# Nanobody design review: organomercurial lyase

The target was organomercurial lyase from Actinomycetes.

Target sequence: MQITVLTVPGCPNAPLARQRVTAALAGRHAEVDLVEVHDQAQAVEFGMTGSPTILLDGVDPLADEGAVPSVSCRLYRDEDGAVAGAPSVAALREALGGSGRPEQVAPGD

Starting nanobody, numbered sequentially along the chain: QGQLVESGGGLVQPGGSLRLSCADAGSILSGPLMAWYRQAPGKERELVARIIVRSNTEYADFVKGRFTISRDNAKSTLYLQMNSLKPEDTAMYYCARERMTWLEPYTYWGQGTRVTVSA

Computed backbone of the complex, before any changes:
């Protein structure tokens, strides 16, 4: 699994993105690459639709319909409607669930 | 992780051209940062060209439009087209997969391919 985290320089939500990606991996091994996006032309070329954008094997699993490349802040809504500057751990875990290592049997079953 | 394997080096006259290739034998060249470096005898390894994500490119000043980096994602192959070669371009050329991480930068290196430019 290749994870690419796209941010503008000094993105205030980069620490939140780091925290949530790390939590979603839960000790799974993945290659995480950081790429800074400096302007709109790079946002188009790299596929950043607001900072941060997280690509899994080159694809944004959380892309909104009609999202366009942008160097602006990107806001994420979770299942409860709460808004934050990075995807929720739950959303990231769901996107990662079919990758890397076998998923364990659900607890309590 | 795989091994990066360069090819396409050789002996060429000044003003000539070579196309270098780098393949990933047993791993994926899918990272967002790939580069060519070179090292002449007695000198430090130096950046020649970098490709970022899909098609954003950076070139060392000495390239001056003579070289072009490209990648073929379907074949997991990185290329360096070298034109108007000069004796100063004589070096071992290395393919690299560069990583920026939350911990520390890391680079995977190939074994290199030799380019010799002489009359």
């Amino acid at each position: 699994m290749q994870i690419t985290v796209l941010t503008v320089p000094g993105c205030p939500n980069a620490p939140l993105a780091r925290q949530r990606v790390t939590a979603a991996l839960a000790g799974r091994h993945a290659e995480v690459d950081l790429v800074e996006v400096h302007d709109q032309a790079q946002a188009v070329e790299f596929g950043m639709t607001g900072s941060p954008t997280i690509l899994l094997d080159g694809v944004d699993p959380l892309a909104d319909e009609g999202a366009v490349p942008s160097v602006s802040c990107r806001l994420y809504r979770d299942e409860d409607g709460a808004v934050a500057g990075a995807p929720s751990v739950a959303a990231l875990r769901e996107a990662l669930g079919g990758s890397g290592r076998p998923e364990q049997v659900a607890p309590g079953d | 992780q795989g091994q990066l394997v360069e090819s396409g080096g050789g002996l060429v006259q000044p003003g000539g051209s070579l196309r270098l290739s780098c393949a990933d034998a047993g791993s994926i060249l899918s990272g967002p940062l790939m580069a060519w470096y070179r090292q002449a005898p007695g000198k430090e390894r130096e950046l020649v060209a970098r490709i970022i994500v899909r098609s954003n490119t950076e070139y060392a000043d000495f390239v001056k439009g003579r070289f072009t980096i490209s990648r073929d994602n379907a074949k997991s192959t990185l290329y360096l087209q070298m034109n108007s070669l000069k004796p100063e371009d004589t070096a071992m050329y290395y393919c690299a997969r560069e990583r920026m991480t939350w911990l520390e930068p890391y680079t995977y290196w190939g074994q290199g391919t030799r380019v010799t430019v002489s009359a």

All structures and outcomes here were computed, so each verdict reflects a predicted interface and not a measured affinity.

## CDR1 beside the target's strands

The first design made the replacement L33I in the binder's CDR1. Predicted binding after L33I was stronger. Leucine had made no consistent contact with the target, whereas isoleucine packed against target V35, a strand residue. Isoleucine branches closer to the backbone, which probably put nonpolar surface within reach of that valine. This design became the current lead.

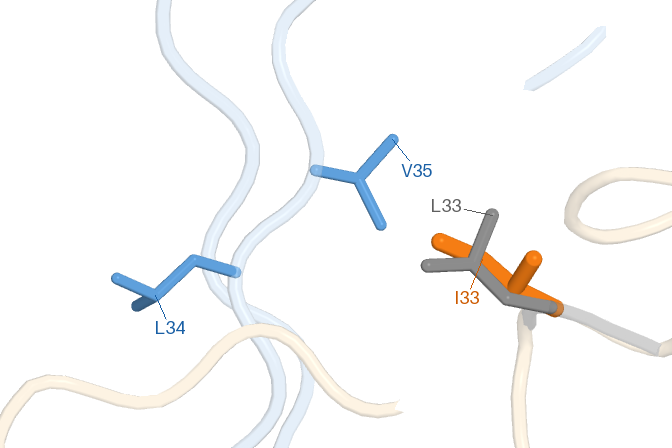
Binder L33I near target L34 and V35, with the old side chain in gray, the new one in orange and target residues in blue. These views use one predicted model apiece and draw its polar contacts as dashes; the discussion ignores those that don't recur across predictions.

## CDR3 and CDR2 at the margins of the site

The next design carried T101L in the binder's CDR3, and its predicted affinity fell sharply relative to the current lead. T101 had only grazed target V32 and L34, and with leucine there, no reliable bound arrangement emerged. Such light contacts did not explain so large a loss, though threonine may have supported the shape of the loop. T101 was kept.

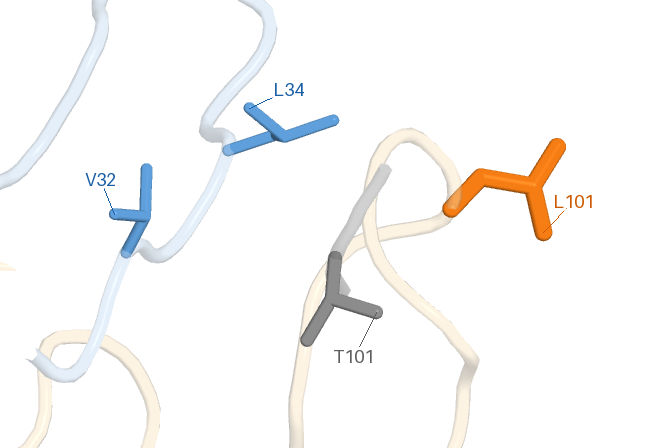
Binder T101L, laid onto the earlier design's pose, beside target V32 and L34.

Modelled binding by the S55Y design, altered in CDR2, resembled that of the current lead. Serine had formed a hydrogen bond with target E45, a helix residue, while tyrosine merely brushed it. Losing that bond at no evident cost suggested that it contributed little. The lead retained S55.

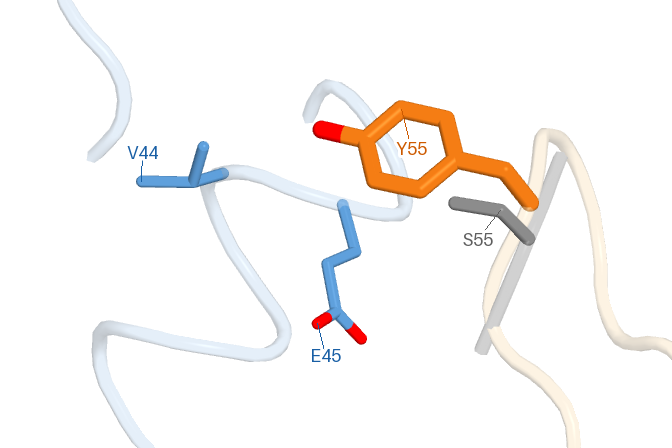
Binder S55Y beside target V44 and E45.

Combining S55N and T101M on the binder sent predicted binding far below the current lead. The complex could not be modelled with confidence, leaving the fate of the hydrogen bond to target E45 and the light contacts with target V32 and L34 unknown. Neither replacement was tested alone, but the preceding designs made position 101 the likelier cause. Both were dropped.

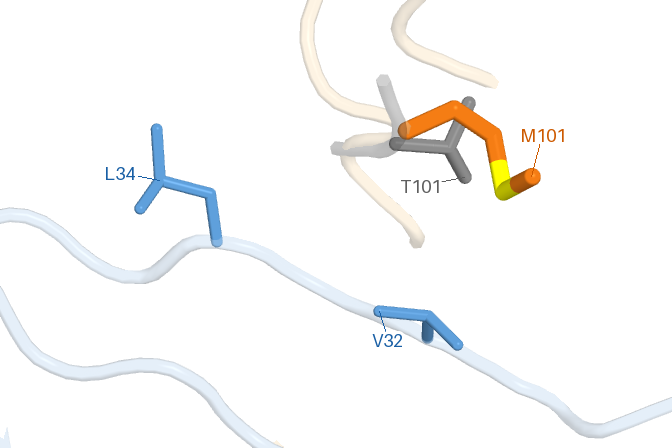
Binder T101M beside target V32 and L34.

## The acidic strand and the nonpolar contacts

After R97S in the binder's CDR3, expected binding was much weaker than for the current lead. R97 had formed salt bridges with target E31 and D33 and a hydrogen bond with target Q2. The serine design had no dependable placement on the target. Serine is short and uncharged, so it presumably could neither reach these strand residues nor complement the acidic pair. R97 stayed.

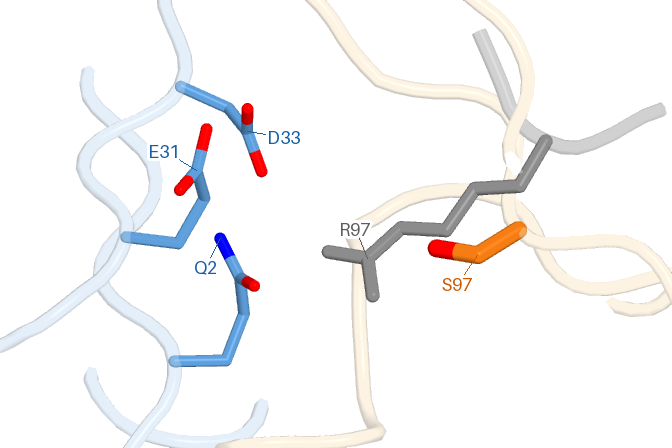
Binder R97S with target Q2, E31 and D33.

Another design paired V53L in CDR2 with M100I in CDR3, and predicted affinity increased relative to the current lead. Binder V53 had rested against target V35 and F46, whereas L53 packed only against F46. Binder I100 did what methionine had done, lying against target L34 and sharing a backbone-to-backbone hydrogen bond with it. Nearby, the backbone of binder N56 regained a hydrogen bond to target E45 that had been present at the start. This comparison alone could not divide the credit between the replacements, and both passed into the new lead.

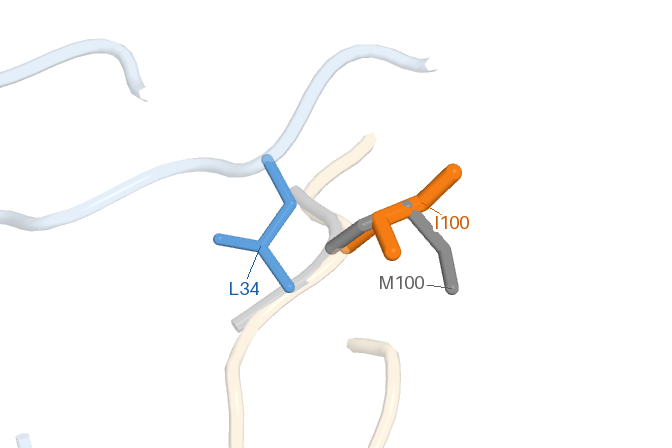
Binder M100I beside target L34.

With I52L in CDR2 and R99G in CDR3, computed binding trailed that of the current lead by a wide margin. Binder I52 had packed against target F46, while R99 had made a salt bridge with target D33 and a hydrogen bond to the backbone of target V32. The new design gave no trustworthy pose. Glycine removes the charged side chain and loosens the backbone, a plausible cause, but the altered branching at position 52 could also have mattered. Neither replacement was kept.

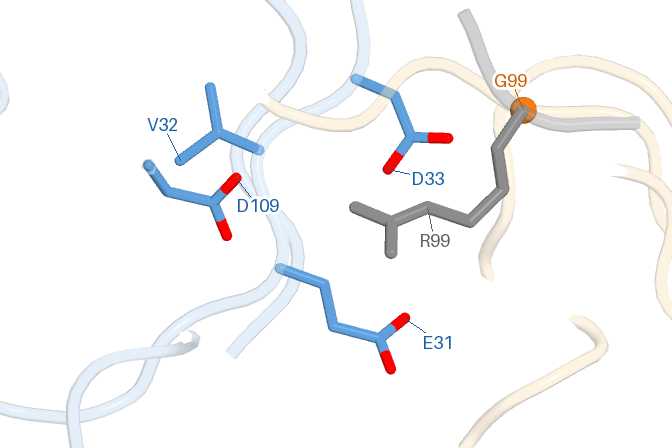
Binder R99G, laid onto the earlier design's pose, with target E31, V32, D33 and D109.

I100M, which restored the binder's original methionine, left predicted binding flat against the current lead. Both residues packed against target L34 and made the same backbone hydrogen bond with it. Because this design still held L53, it pointed to V53L as the main source of the earlier paired gain, perhaps through a better fit against target F46. The lead kept I100.

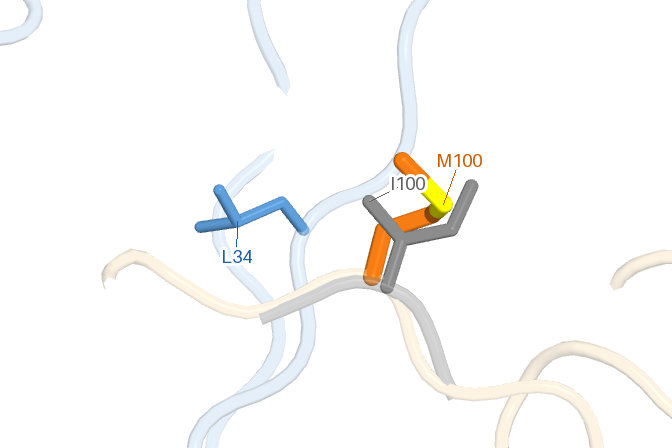
Binder I100M beside target L34.

Modelled binding after I52V and R97Y together was much weaker than for the current lead. No convincing complex was obtained, so only the old contacts offered an explanation. Valine had less bulk than binder I52 to set against target F46, and tyrosine lacked the charge that R97 had offered target E31 and D33. The R97S result made the missing arginine a reasonable suspect, without clearing I52V. Both replacements were set aside.

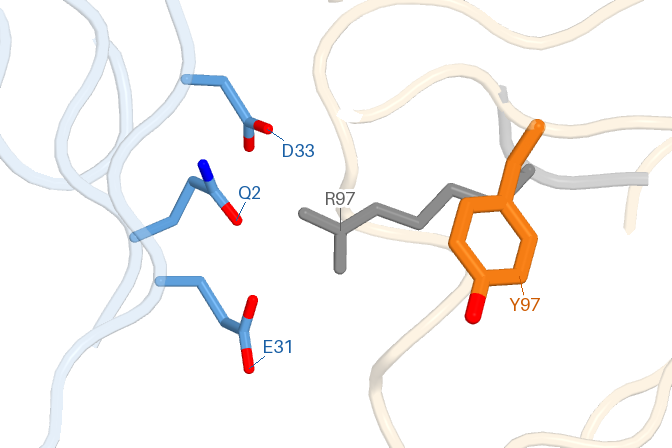
Binder R97Y with target Q2, E31 and D33.

A design with R99Y alone showed greatly decreased predicted affinity relative to the current lead. The binder's arginine had engaged target D33 and the backbone of target V32, while the tyrosine design could not be placed reliably. A neutral ring cannot form a salt bridge, so the result suggested that this part of the strand called for a positive partner at position 99 as well as at 97. R99 was retained.

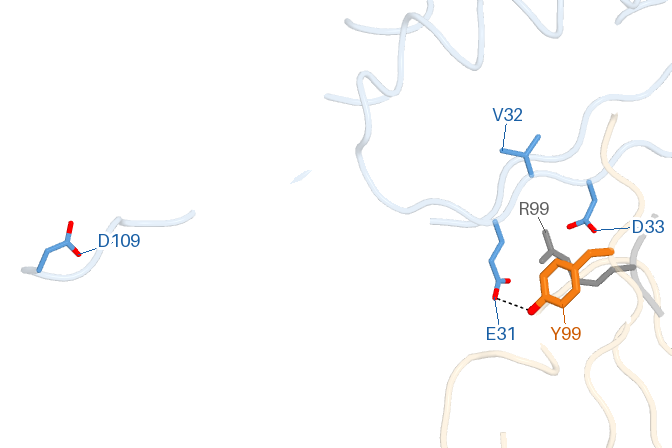
Binder R99Y with target E31, V32, D33 and D109.

## CDR2 against the target helix

Predicted binding by the N56Y design surpassed that of the current lead. Binder N56 had hydrogen-bonded to target E45 through both backbone and side chain, and had packed against target E45 and F46. Tyrosine gave up those hydrogen bonds but kept the packing, and it reached target Q42, which it both lay against and hydrogen-bonded to. Binder I33 also recovered its contact with target V35, which had lapsed in the previous lead.

The ring probably covered more of the helix face, with its hydroxyl finding a polar partner one turn away. Y56 was carried forward in the new lead.

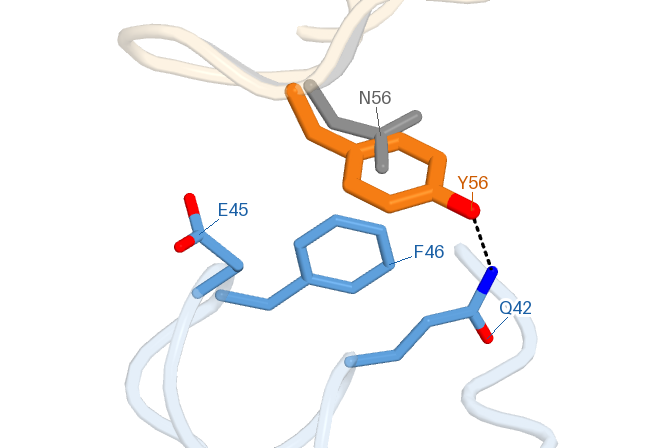
Binder N56Y with target Q42, E45 and F46.

## CDR3 across the helix and strands

W102V in the binder's CDR3 brought computed binding far down from the current lead. Tryptophan had nestled among target V5, V32 and L34 on the strands and R18 and V21 on a helix. Valine touched only R18. It was probably too small to span this largely nonpolar site, and an added salt bridge between binder R99 and target E31 did not make up the difference. W102 stayed.

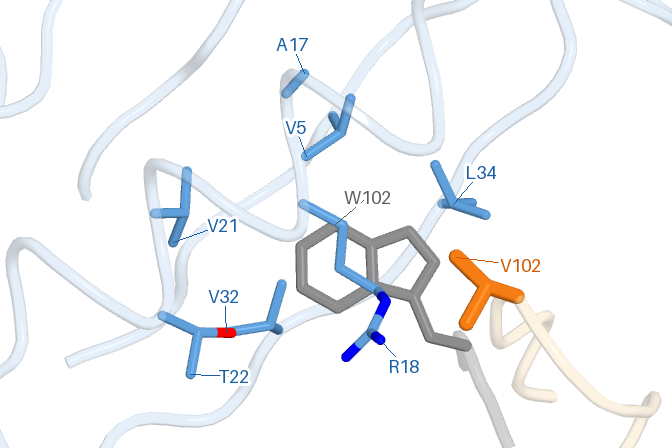
Binder W102V among target V5, A17, R18, V21, T22, V32 and L34.

Expected binding after I100K was about the same as for the current lead. The binder's lysine preserved both the backbone hydrogen bond and the packing with target L34. Isoleucine, methionine and lysine thus behaved alike, suggesting that the position worked through its backbone and a stretch of aliphatic side chain, which all of them supply. I100 remained in the lead.

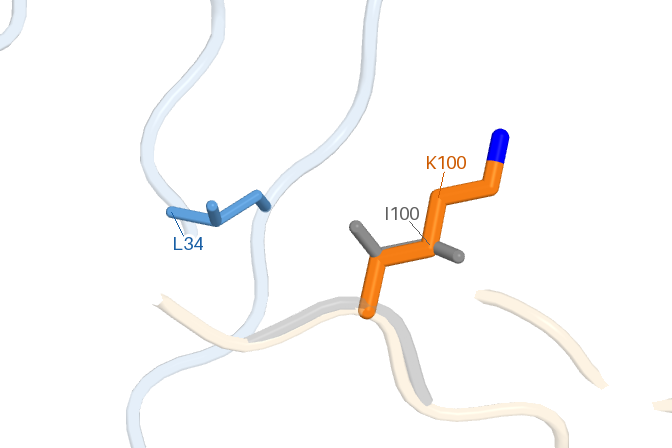
Binder I100K beside target L34.

The next design combined R97H and W102Q on the binder, and predicted affinity dropped steeply relative to the current lead. Histidine held no lasting contact where arginine had engaged target Q2, E31 and D33. Glutamine kept only target R18 from among the tryptophan's partners. Binder P32 also lost its packing against target T4, while binder R99 gained a salt bridge to target E31. Both positions had already proved sensitive on their own, so either replacement could have driven the loss. Neither was adopted.

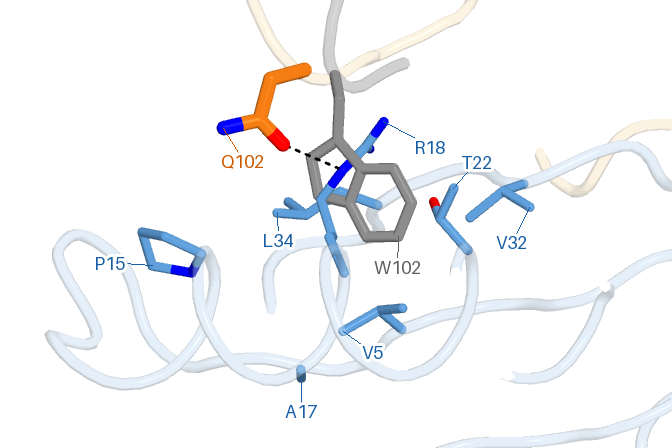
Binder W102Q among target V5, P15, A17, R18, T22, V32 and L34.

Modelled binding by the R97W design fell far behind that of the current lead. Tryptophan lost the arginine's links to target Q2, E31 and D33 and found no stable substitute, and binder P32 again came away from target T4. A salt bridge from binder R99 to target E31 and a hydrogen bond from the backbone of binder W102 to target R18 did not compensate. With small and bulky side chains both faring poorly, position 97 appeared to depend on arginine's charge and reach. R97 was kept.

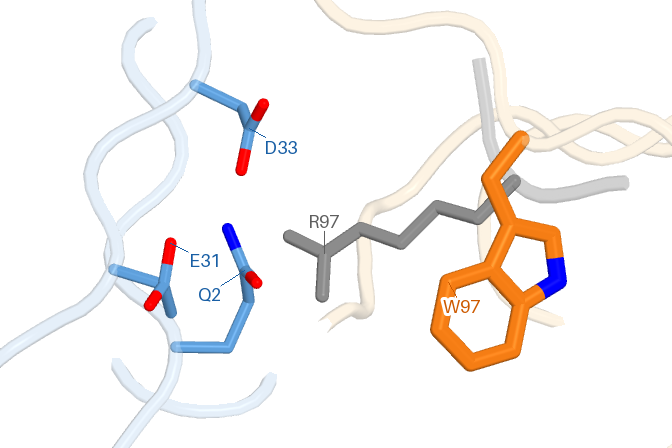
Binder R97W with target Q2, E31 and D33.

T101D on the binder put predicted binding far below the current lead. Aspartate lost even the glancing contact that threonine had made with target V32 and L34, although binder R99 picked up a salt bridge to target E31. A negative charge may have been unwelcome near the acidic strand, but that could not account for the earlier loss with leucine. A role for threonine in shaping CDR3 would fit every design tried here, though the contacts did not establish it. T101 stayed.

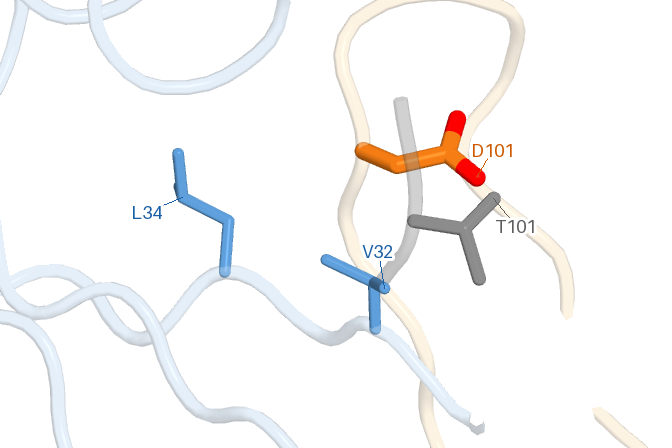
Binder T101D beside target V32 and L34.

## CDR1 and CDR3 around target E31

After S27K in CDR1, computed binding was essentially that of the current lead. Binder S27 had only skimmed target E31, and lysine made no persistent contact at all. A positive charge near an acidic residue did not produce a salt bridge, perhaps because the flexible side chain remained in solvent. The lead kept S27.

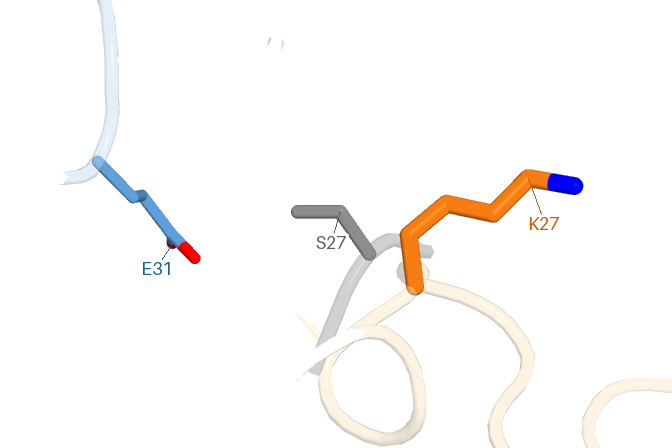
Binder S27K near target E31.

With R99K in the binder's CDR3, predicted affinity decreased relative to the current lead. Arginine had made a salt bridge with target D33 and a hydrogen bond to the backbone of target V32. Lysine paired with target E31 instead, only packed against D33, and lost the bond to V32. The loss was smaller than with tyrosine or in the design containing glycine. Charge therefore seemed to supply part of what the position needed, and arginine's broad hydrogen-bonding head the rest. R99 was retained.

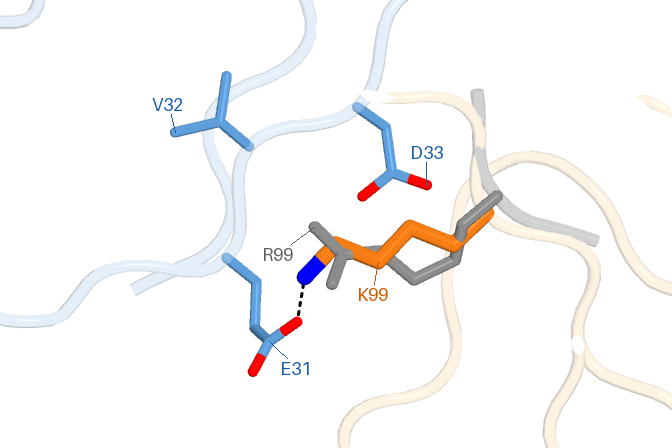
Binder R99K with target E31, V32 and D33.

## The whole interface

The best design overall carried L33I, V53L, N56Y and M100I. Its predicted binding was far better than that of the starting nanobody, and its interface was modelled with confidence.

Final sequence: QGQLVESGGGLVQPGGSLRLSCADAGSILSGPIMAWYRQAPGKERELVARIILRSYTEYADFVKGRFTISRDNAKSTLYLQMNSLKPEDTAMYYCARERITWLEPYTYWGQGTRVTVSA

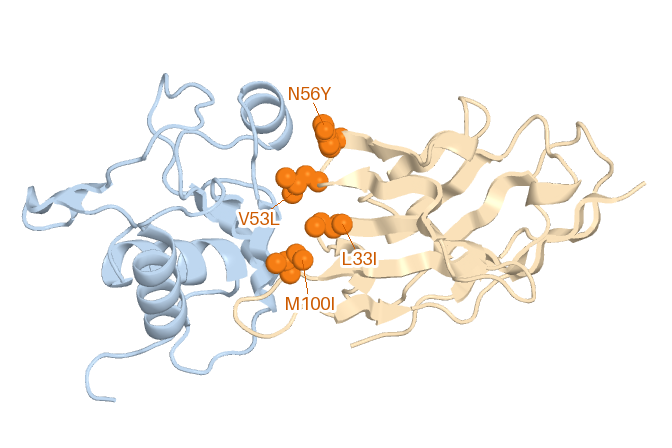
The whole final complex, with the target in pale blue, the binder in pale orange and side chains that differ from the start as orange spheres.

The predictions favored a binder anchored through CDR3. They called for arginine at position 97, facing target Q2, E31 and D33, and at 99, facing target D33 and the backbone of V32. They also favored tryptophan at 102, spanning the mostly nonpolar site between the target's helix and strands. Threonine was preferred at 101 despite its slight contact, while position 100 accepted isoleucine, methionine or lysine, each keeping the backbone bond to target L34.

In the other loops, the predictions favored nonpolar and aromatic packing: binder I33 against target V35, I52 and probably leucine at 53 against target F46, and Y56 along target Q42, E45 and F46. Binder P32 packed against target T4, D33 and V35 but was never varied, and I52 was never varied alone. S27K and S55Y were tolerated without benefit.

The changes to avoid, on these predictions, were replacing either of those arginines (even with lysine at 99), shrinking W102, and putting a larger nonpolar or an acidic side chain at binder position 101.